# Side-chain preferences at a nanobody interface with a cupin domain

A tryptophan on one of the target's strands distinguished this site, lying among valine, isoleucine and tyrosine side chains, with loops around them. The target was an (S)-ureidoglycine aminohydrolase cupin domain-containing protein, and the binder was a nanobody. Every structure and binding outcome described here was computed rather than measured.

Target sequence: MTPIVKRLTADTEFSPQTPVAQPLGDVISQTRVAISQVLEDPRVSLGLWECTPGTWRRQVLQAEYSYFISGKGQFTPDEGEPIHFQGGDAVYFAPGTTGVWNIEETVTKHYFIVG

Starting nanobody: QVQLQESGGGLVQAGGSLRLSCTTSGFGFNPLLESWFRQAPGEEREFVGRINSSSDKIRYADSVKGRFTISRDNAKNTFYLQMNSLKTEDTAVYYCAALSAEPLQSYWGQGTQVTVSS

Structure prediction before any mutation:
Amino acid sequence: MTPIVKRLTADTEFSPQTPVAQPLGDVISQTRVAISQVLEDPRVSLGLWECTPGTWRRQVLQAEYSYFISGKGQFTPDEGEPIHFQGGDAVYFAPGTTGVWNIEETVTKHYFIVG
Amino acid sequence: QVQLQESGGGLVQAGGSLRLSCTTSGFGFNPLLESWFRQAPGEEREFVGRINSSSDKIRYADSVKGRFTISRDNAKNTFYLQMNSLKTEDTAVYYCAALSAEPLQSYWGQGTQVTVSS
């Protein structure tokens, strides 16, 4: 098998916006995803994620590394300290993480999910 | 909660055909990308093929191109793997997988055994 190095670009169109499943307020965040289809490794998924302002509850089933390109907000895990983030920040979510997103400005991030 | 369930696996003679189905359940589930993988004993799980939600981008592993076809039936929340001209090296447990946009995460089925006898 030949080793592979691939450039990860936004080469997939964004999906239509979808309202978040568990909103906690009147402003309902919308999400959309642009999948990177260059990798065929079953262990990983990656792409771009966008989320508009709002407060909402999320469960993160698989380990996730996310690098925030722009926007800002915080994630408050059900146990542990709140994590504030903005463009340039990176966040790791362990499998099974539960908590609340508060998106203050529309977020765009690269996500990398293992598992 | 979202669940994926494979069906259609079994024993088939080389040169034969088999169609696998993957049915998704869970209220409101709308996957972006649906994939098939397989794993032979002692091997790592390997990519077989995938199809996006609009069915206009379909990709196959080189080892199955021309023999396997993926398709979707949105009305039944089901996608398929049609396997033709089967070879003994196609013997494996076949898994379906889907990536959802909301929540953003991957889901996997439990696997179905395909055995190709010579």
């Amino acid at each position: 098998m030949t080793p592979i190095v691939k450039r990860l670009t936004a080469d997939t169109e964004f999906s239509p916006q979808t309202p978040v499943a568990q909103p906690l307020g009147d402003v309902i965040s919308q999400t959309r995803v642009a999948i990177s289809q260059v990798l065929e490794d079953p262990r990983v998924s990656l792409g771009l994620w966008e989320c508009t302002p709002g407060t909402w509850r999320r469960q993160v089933l698989q380990a996730e590394y996310s690098y925030f390109i722009s926007g800002k907000g915080q994630f408050t895990p059900d146990e542990g300290e709140p994590i504030h983030f903005q463009g340039g920040d990176a966040v790791y979510f362990a499998p099974g993480t539960t908590g609340v997103w508060n998106i203050e400005e529309t977020v765009t991030k690269h996500y990398f999910i293992v598992g | 909660q979202v669940q994926l369930q494979e069906s259609g696996g079994g024993l088939v003679q080389a040169g034969g055909s088999l169609r696998l189905s993957c049915t998704t359940s869970g209220f409101g589930f709308n996957p972006l990308l649906e994939s098939w993988f397989r794993q032979a004993p002692g091997e790592e799980r390997e990519f077989v093929g995938r199809i996006n939600s609009s069915s206009d981008k379909i990709r196959y592993a080189d080892s199955v191109k021309g023999r396997f076809t993926i398709s979707r039936d949105n009305a039944k929340n089901t996608f398929y793997l049609q396997m033709n001209s089967l070879k003994t090296e196609d013997t494996a447990v076949y898994y379906c997988a889907a990536l959802s946009a909301e929540p953003l995460q991957s889901y996997w089925g439990q696997g179905t055994q395909v055995t190709v006898s010579s």

Numbering is sequential along each chain and follows no antibody scheme. Each round edited the best nanobody so far, called the template. Initially, the binder's CDR3 loop supplied much of the interface, while CDR1 lay against target Val33 and Ile35, and CDR2 and the framework met the target stretch from Gln37 to Pro42.

## 1. Leu33Ile, Arg50Tyr, Leu104Ile

Carrying Leu33Ile, Arg50Tyr and Leu104Ile, the binder was predicted to bind like the template, which was retained. Both isoleucines kept the leucines' packing: position 33 against target Ile35, and position 104 against target Val33, Trp49, Tyr111 and Ile113. Either aliphatic shape apparently fitted. Position 50 exchanged hydrogen bonds to the target backbone at Gln37 and Leu39 for contact with Val38.

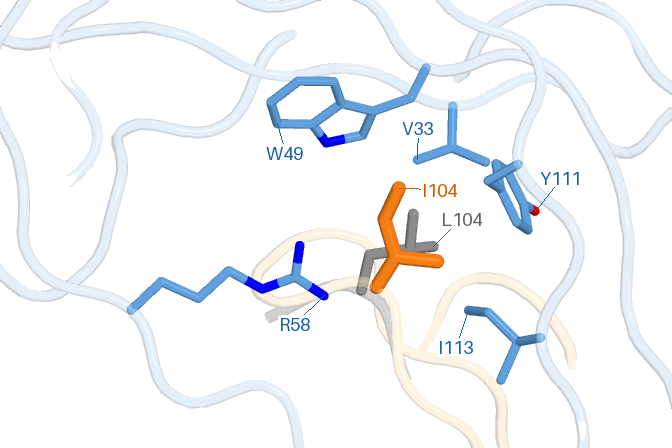
Leu104Ile beside target Val33, Trp49, Tyr111 and Ile113, with the old side chain gray, the new one orange and target residues blue. These views use one predicted model apiece and draw its polar contacts as dashes; a bond that most other predictions lack is treated as absent in the text.

## 2. Glu102Asp

Once Glu102Asp was made, the modelled interaction was undermined. The glutamate had rested on target Thr18 and Val20 and hydrogen-bonded to Thr31 and the Ala21 backbone, whereas the variant could not be placed reliably. Aspartate keeps the charge but is one methylene shorter, which suggested that reach mattered.

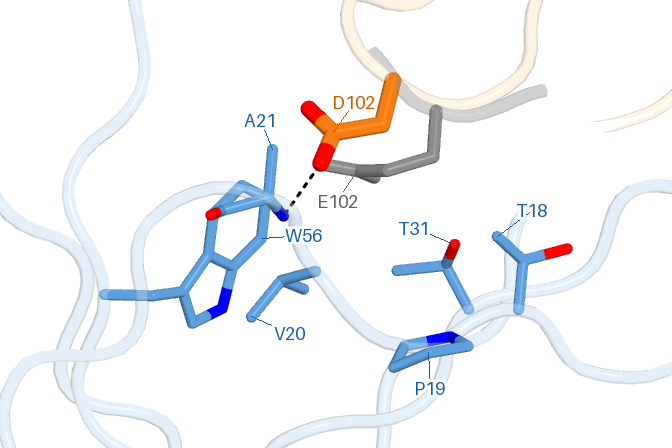
Glu102Asp with target Thr18, Val20, Ala21 and Thr31.

## 3. Arg50Glu, Glu102Met, Ser106Asp, Tyr107Lys

Arg50Glu, Glu102Met, Ser106Asp and Tyr107Lys were together computed to be unfavorable for binding. No dependable arrangement of the complex emerged. Methionine lacks the carboxylate that had bonded to the target's Ala21 backbone, and glutamate cannot replace arginine as a donor to the backbone at target Gln37 and Leu39. All four edits altered charge, and none could be singled out.

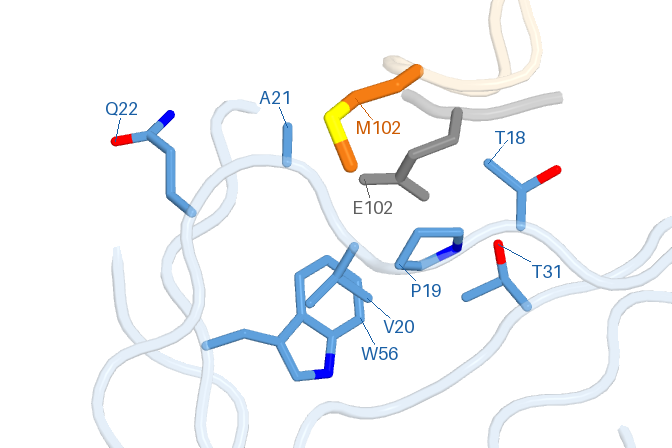
Glu102Met, laid onto the earlier design's pose, near target Thr18, Val20, Ala21 and Thr31.

## 4. Leu32Glu, Leu99Asp, Glu102Arg, Pro103Trp

Leu32Glu, Leu99Asp, Glu102Arg and Pro103Trp seemed to diminish predicted affinity. Both leucines had touched target Ile35, a hydrophobic surface that would offer carboxylates little compensation for losing water. The charge reversal at binder position 102 may also have contributed, but the variant's placement was too uncertain to tell.

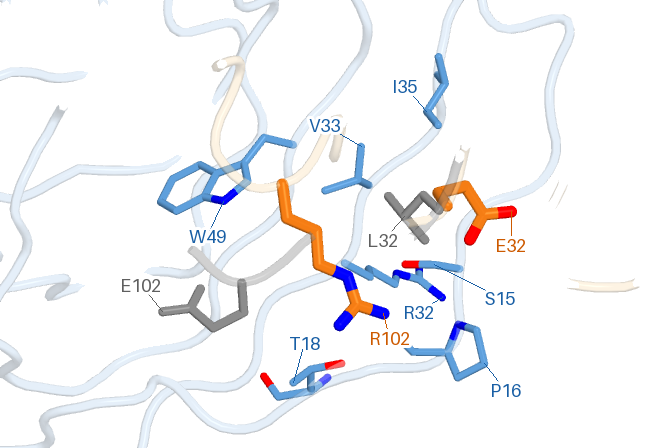
Glu102Arg and Leu32Glu, laid onto the earlier design's pose, near target Thr18, Val33 and Ile35.

## 5. Leu104Trp

Carrying Leu104Trp, the binder was expected to bind worse than the template. The leucine had fitted among target Val33, Trp49, Tyr111 and Ile113, with its backbone bonded to Arg58. Tryptophan left the binding geometry unresolved. Although also hydrophobic, its indole was probably too large for this space.

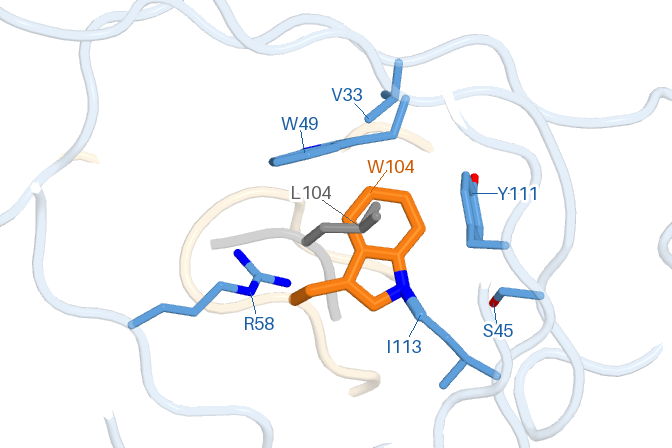
Leu104Trp among target Val33, Trp49, Tyr111 and Ile113.

## 6. Phe29Ala, Ala101Ser, Pro103Asp, Gln105Asn

Once Phe29Ala, Ala101Ser, Pro103Asp and Gln105Asn were made, the predicted interaction was greatly strengthened, and this variant became the template. Binder Ala29 met target Thr18, whereas phenylalanine had lacked a stable partner. Binder positions 101 and 103, previously marginal, formed backbone hydrogen bonds to target Trp49 and Arg58, respectively. The asparagine kept glutamine's bond to the target's Leu61 backbone and added one at Gln59.

Binder Leu104 lost some packing, so the gain may have come from CDR3 settling into better hydrogen-bonding geometry. The credit belonged to the set as a whole.

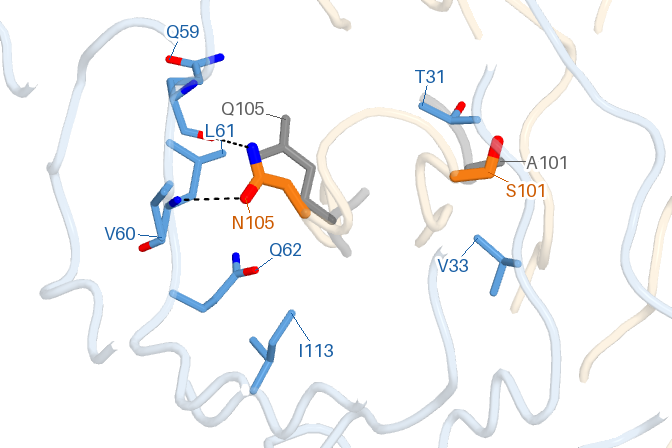
Gln105Asn and Ala101Ser with target Thr31, Val33, Gln59 and Leu61.

## 7. Leu32Ala

Leu32Ala was predicted to favor binding and was carried forward. The leucine had lain against target Ser15 and Val33, while alanine only grazed Val33. Reduced contact did not itself explain the gain, although a smaller side chain may have eased crowding.

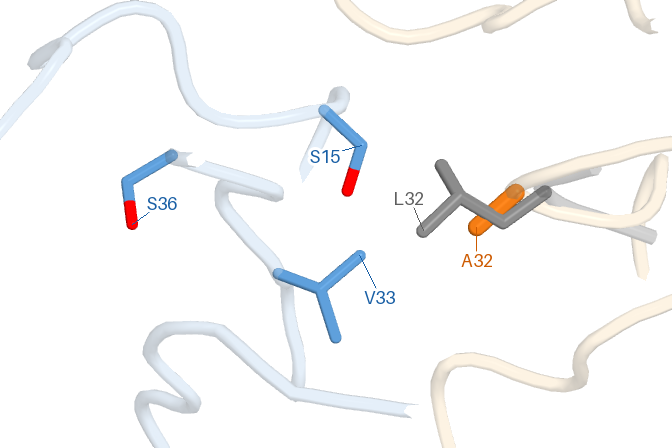
Leu32Ala near target Ser15, Val33 and Ser36.

## 8. Leu104Trp, Asn105Asp, Tyr107Phe

Leu104Trp, Asn105Asp and Tyr107Phe seemed to diminish computed affinity sharply. The variant had no trustworthy bound structure. Tryptophan had already been unfavorable alone, and aspartate additionally removed the amide that had bonded to the target backbone at Gln59 and Leu61. A carboxylate cannot donate hydrogen bonds, which plausibly added to the cost.

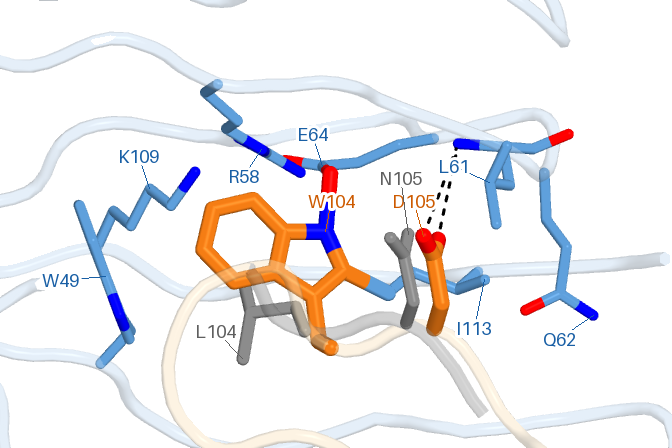
Leu104Trp and Asn105Asp with target Trp49, Arg58, Leu61 and Ile113.

## 9. Leu33Tyr, Glu102Leu, Leu104Asp, Asn105Met

Carrying Leu33Tyr, Glu102Leu, Leu104Asp and Asn105Met, the binder was predicted to bind far worse than the template. Its new contacts could not be established. The edits put a charge where leucine had met target Trp49, Tyr111 and Ile113, and made two hydrogen-bonding side chains nonpolar. This reversal of CDR3's polarity pattern was a likely cause.

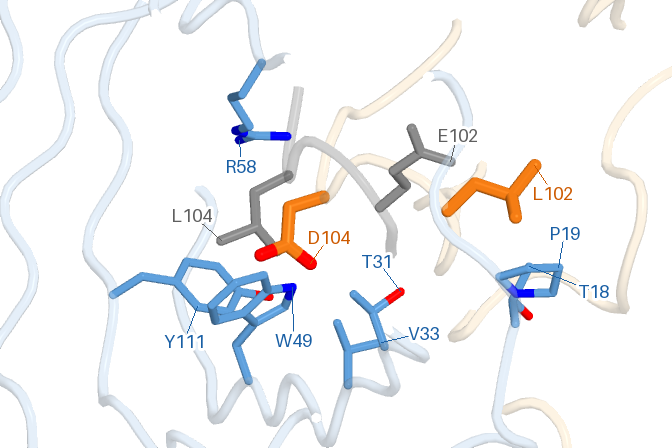
Leu104Asp and Glu102Leu with target Thr18, Thr31, Trp49 and Tyr111.

## 10. Leu33Trp, Ser101Thr, Asn105Gln

Once Leu33Trp, Ser101Thr and Asn105Gln were made, the computed interaction was weakened. Tryptophan still touched target Ile35, and threonine added contacts with target Thr31 and Arg32. Glutamine, however, lost asparagine's bonds to the target backbone, and binder Ser106 lost its bond to target Gln62. These losses may have outweighed the added contacts.

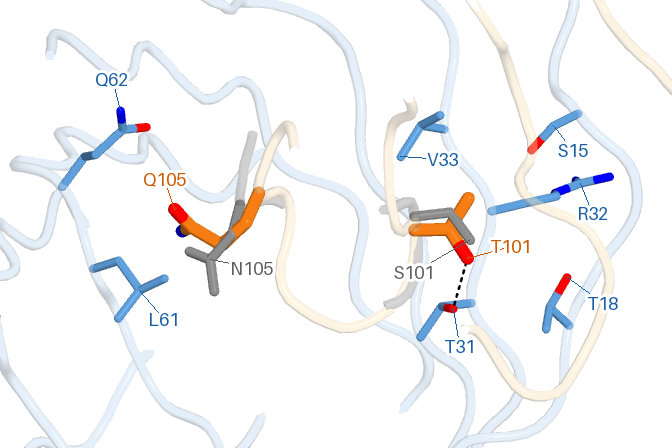
Ser101Thr and Asn105Gln with target Thr31, Arg32, Leu61 and Gln62.

## 11. Leu33Gln, Ser55Gly, Glu102Lys, Leu104Ile

For modelled binding, Leu33Gln, Ser55Gly, Glu102Lys and Leu104Ile were an unfavorable combination. The polar glutamine gave up leucine's contact with target Ile35. Lysine touched target Thr18 but lost glutamate's hold on Val20, Ala21 and Trp56. Because isoleucine at binder position 104 had been tolerated in round 1, those two losses were the likelier causes.

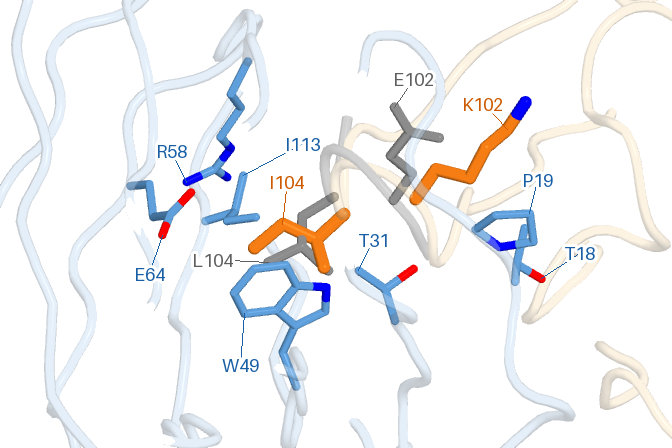
Leu104Ile and Glu102Lys with target Thr18, Thr31, Trp49 and Ile113.

## 12. Ala29Ser, Leu104Gly, Asn105Tyr, Ser106Thr

Ala29Ser, Leu104Gly, Asn105Tyr and Ser106Thr appeared to lower predicted affinity. The new serine bonded to target Thr18, and tyrosine spread over target Val60, Leu61 and Ile113. Glycine made a backbone bond to target Tyr111 but had no side chain to replace leucine's packing. That vacancy, with lost bonds to target Arg58 and Gln62, probably cost more than was gained.

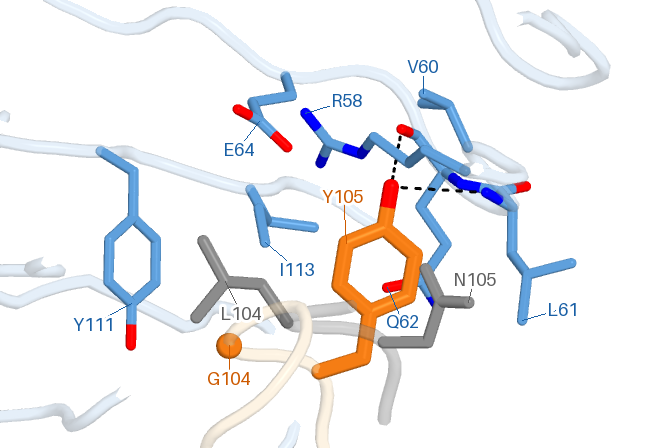
Asn105Tyr and Leu104Gly with target Val60, Leu61, Tyr111 and Ile113.

## 13. Asp103Tyr

Carrying Asp103Tyr, the binder was expected to bind like the template, and the edit was not kept. The backbone bond to target Arg58 persisted, while the ring added packing against Trp56, Arg58 and Gln59. This binder position therefore seemed to contribute mainly through its backbone.

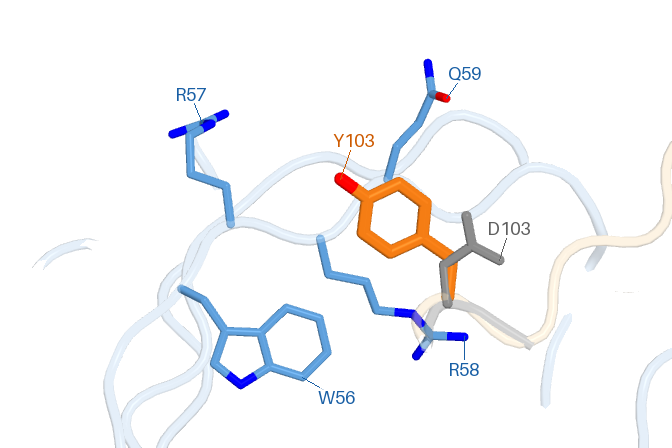
Asp103Tyr beside target Trp56, Arg57, Arg58 and Gln59.

## 14. Pro31Ile, Glu34Val, Ser106Thr

Once Pro31Ile, Glu34Val and Ser106Thr were made, the predicted interaction was strengthened, and all three entered the template. Positions 31 and 34 had no persistent target contact before or after, and threonine kept serine's backbone bond to target Gln62. Elsewhere, binder Asn30 gained a hydrogen bond to target Thr18, and the backbone of binder Glu102 gained one to target Trp49. The benefit may thus have arisen indirectly, through loop shape.

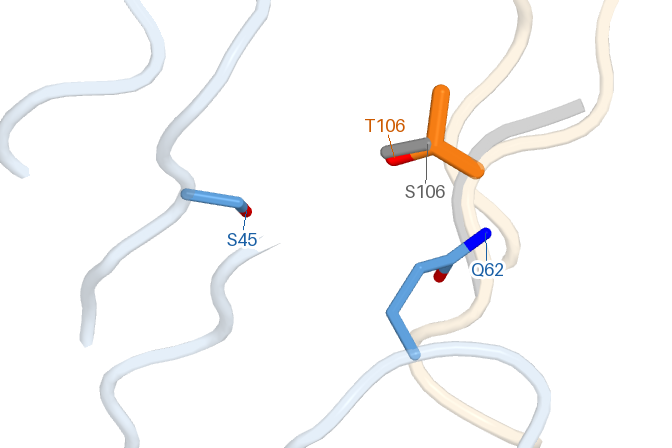
Ser106Thr with target Ser45 and Gln62.

## 15. Gly28Val, Asn30Ser, Asn52Leu

Gly28Val, Asn30Ser and Asn52Leu had no clear effect on computed binding, so the template stood. Serine lost asparagine's bond to target Thr18, valine stayed off the target, and leucine only brushed it. New contacts elsewhere, including binder Phe27 with target Ala21 and binder Ser55 with target Glu13, may have offset the losses.

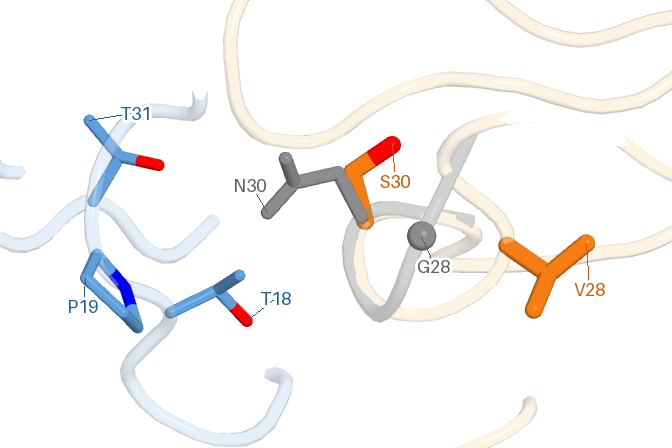
Asn30Ser and Gly28Val with target Thr18, Pro19 and Thr31.

## 16. Ser54Tyr, Lys57Leu, Asp103Gln, Thr106His

Ser54Tyr, Lys57Leu, Asp103Gln and Thr106His seemed to leave predicted affinity intact and were not adopted. Tyrosine lay on target Ser15 and Pro16 as serine had, while leucine traded a salt bridge with target Glu13 for contact with Asp11 and Thr12. Glutamine and histidine added contacts and kept the backbone bonds to target Arg58 and Gln62, which perhaps explained their tolerance.

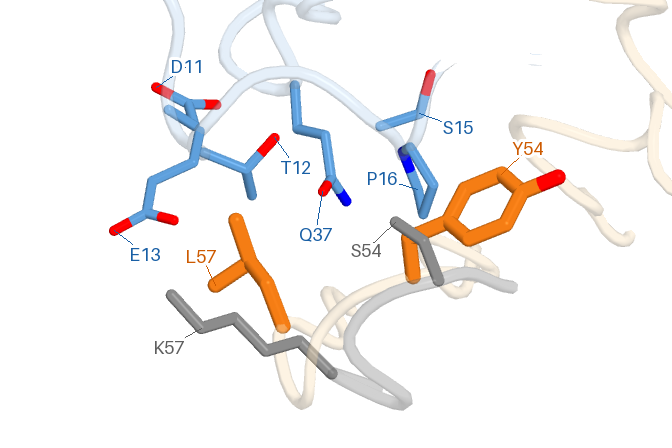
Ser54Tyr and Lys57Leu with target Asp11, Thr12, Glu13, Ser15 and Pro16.

## 17. Ser54Pro, Leu104Pro, Asn105Ser

Carrying Ser54Pro, Leu104Pro and Asn105Ser, the binder was modelled as binding worse than the template. Position 54 lost contact with target Ser15, and the short serine at 105 reached the backbone of target Leu61 but no longer Gln59. Proline at 104 still met target Trp49 and Tyr111 and added Val33 and Ile113, so any cost there may have reflected backbone constraint.

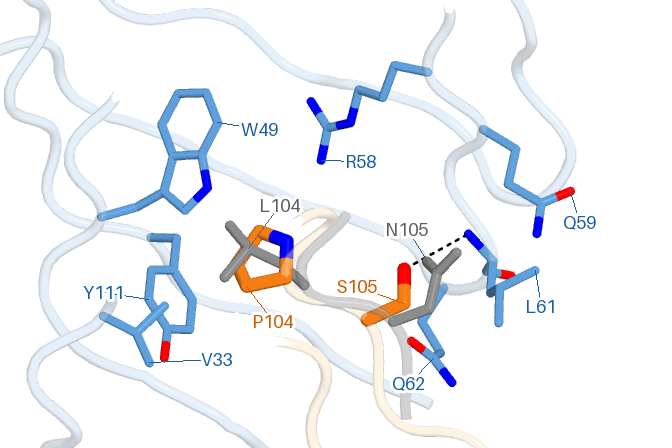
Leu104Pro and Asn105Ser with target Trp49, Gln59, Leu61 and Tyr111.

## 18. Gly28Val

Once Gly28Val was made alone, the predicted interaction was preserved, and the template was unchanged. Neither residue engaged the target steadily. Binder Phe27 gained contact with target Ala21 and Gln22, while contacts from other binder residues to target Thr18 and Gln62 lapsed, apparently an even exchange.

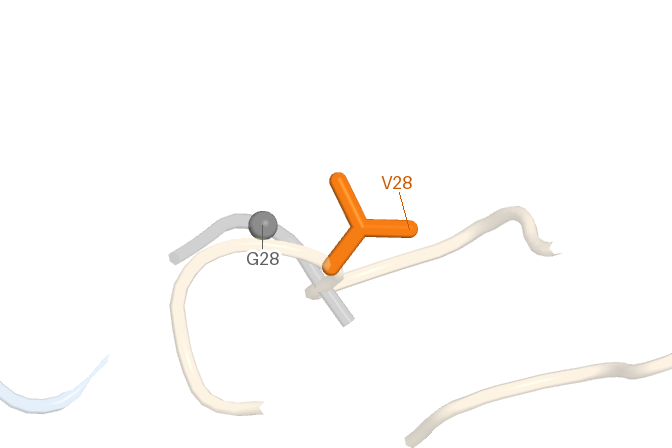
Gly28Val, with no target residue close enough to be drawn.

## 19. Arg59Tyr

Arg59Tyr was essentially neutral for predicted binding and was not retained. Arginine had formed a salt bridge with target Glu40, whereas tyrosine found no lasting partner. The ion pair probably contributed little, as is common where water competes for the charges.

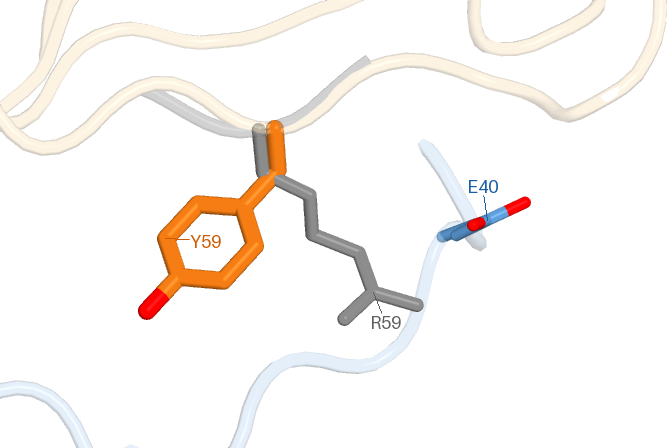
Arg59Tyr with target Glu40.

## The resulting design and the target's preferences

The best design was the template from round 14, predicted to bind far better than the starting nanobody, with a confidently modelled interface. It carried Phe29Ala, Pro31Ile, Leu32Ala, Glu34Val, Ala101Ser, Pro103Asp, Gln105Asn and Ser106Thr.

Final nanobody: QVQLQESGGGLVQAGGSLRLSCTTSGFGANIALVSWFRQAPGEEREFVGRINSSSDKIRYADSVKGRFTISRDNAKNTFYLQMNSLKTEDTAVYYCAALSSEDLNTYWGQGTQVTVSS

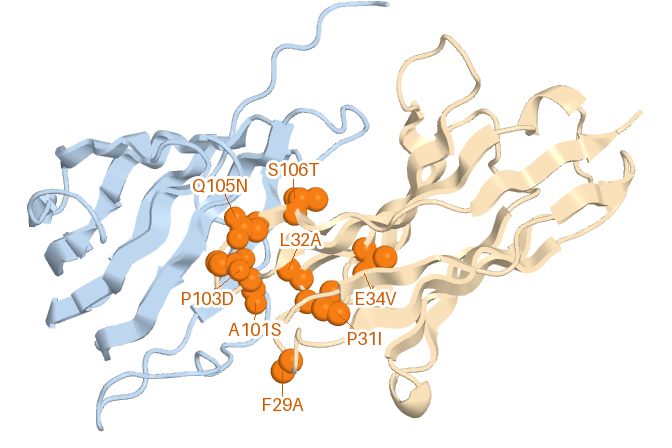
The final complex, with the target pale blue, the binder pale orange and side chains that differ from the start as orange spheres.

The predictions favored an interface carried by binder positions 101 to 106. Glutamate suited position 102, apparently by reaching the target's Ala21 backbone. Position 104 favored a medium-sized aliphatic side chain, leucine or possibly isoleucine, against target Trp49 and Tyr111. At 105, asparagine bonded to the target backbone at Gln59 and Leu61, although its support came only from combined edits. Binder Ser101 and positions 103 and 106 supplied backbone hydrogen bonds, and the latter two accepted varied side chains. In CDR1, the predictions preferred alanine to leucine at 32 and were consistent with a hydrophobic residue at 33 against target Ile35. The salt bridges from binder positions 57 and 59 appeared replaceable.

The predictions argued most directly against shortening binder Glu102 or placing tryptophan at 104. With less certainty, they also disfavored nonpolar or positive residues at 102, glycine, proline or aspartate at 104, and extra packing gained at the expense of CDR3's hydrogen bonds.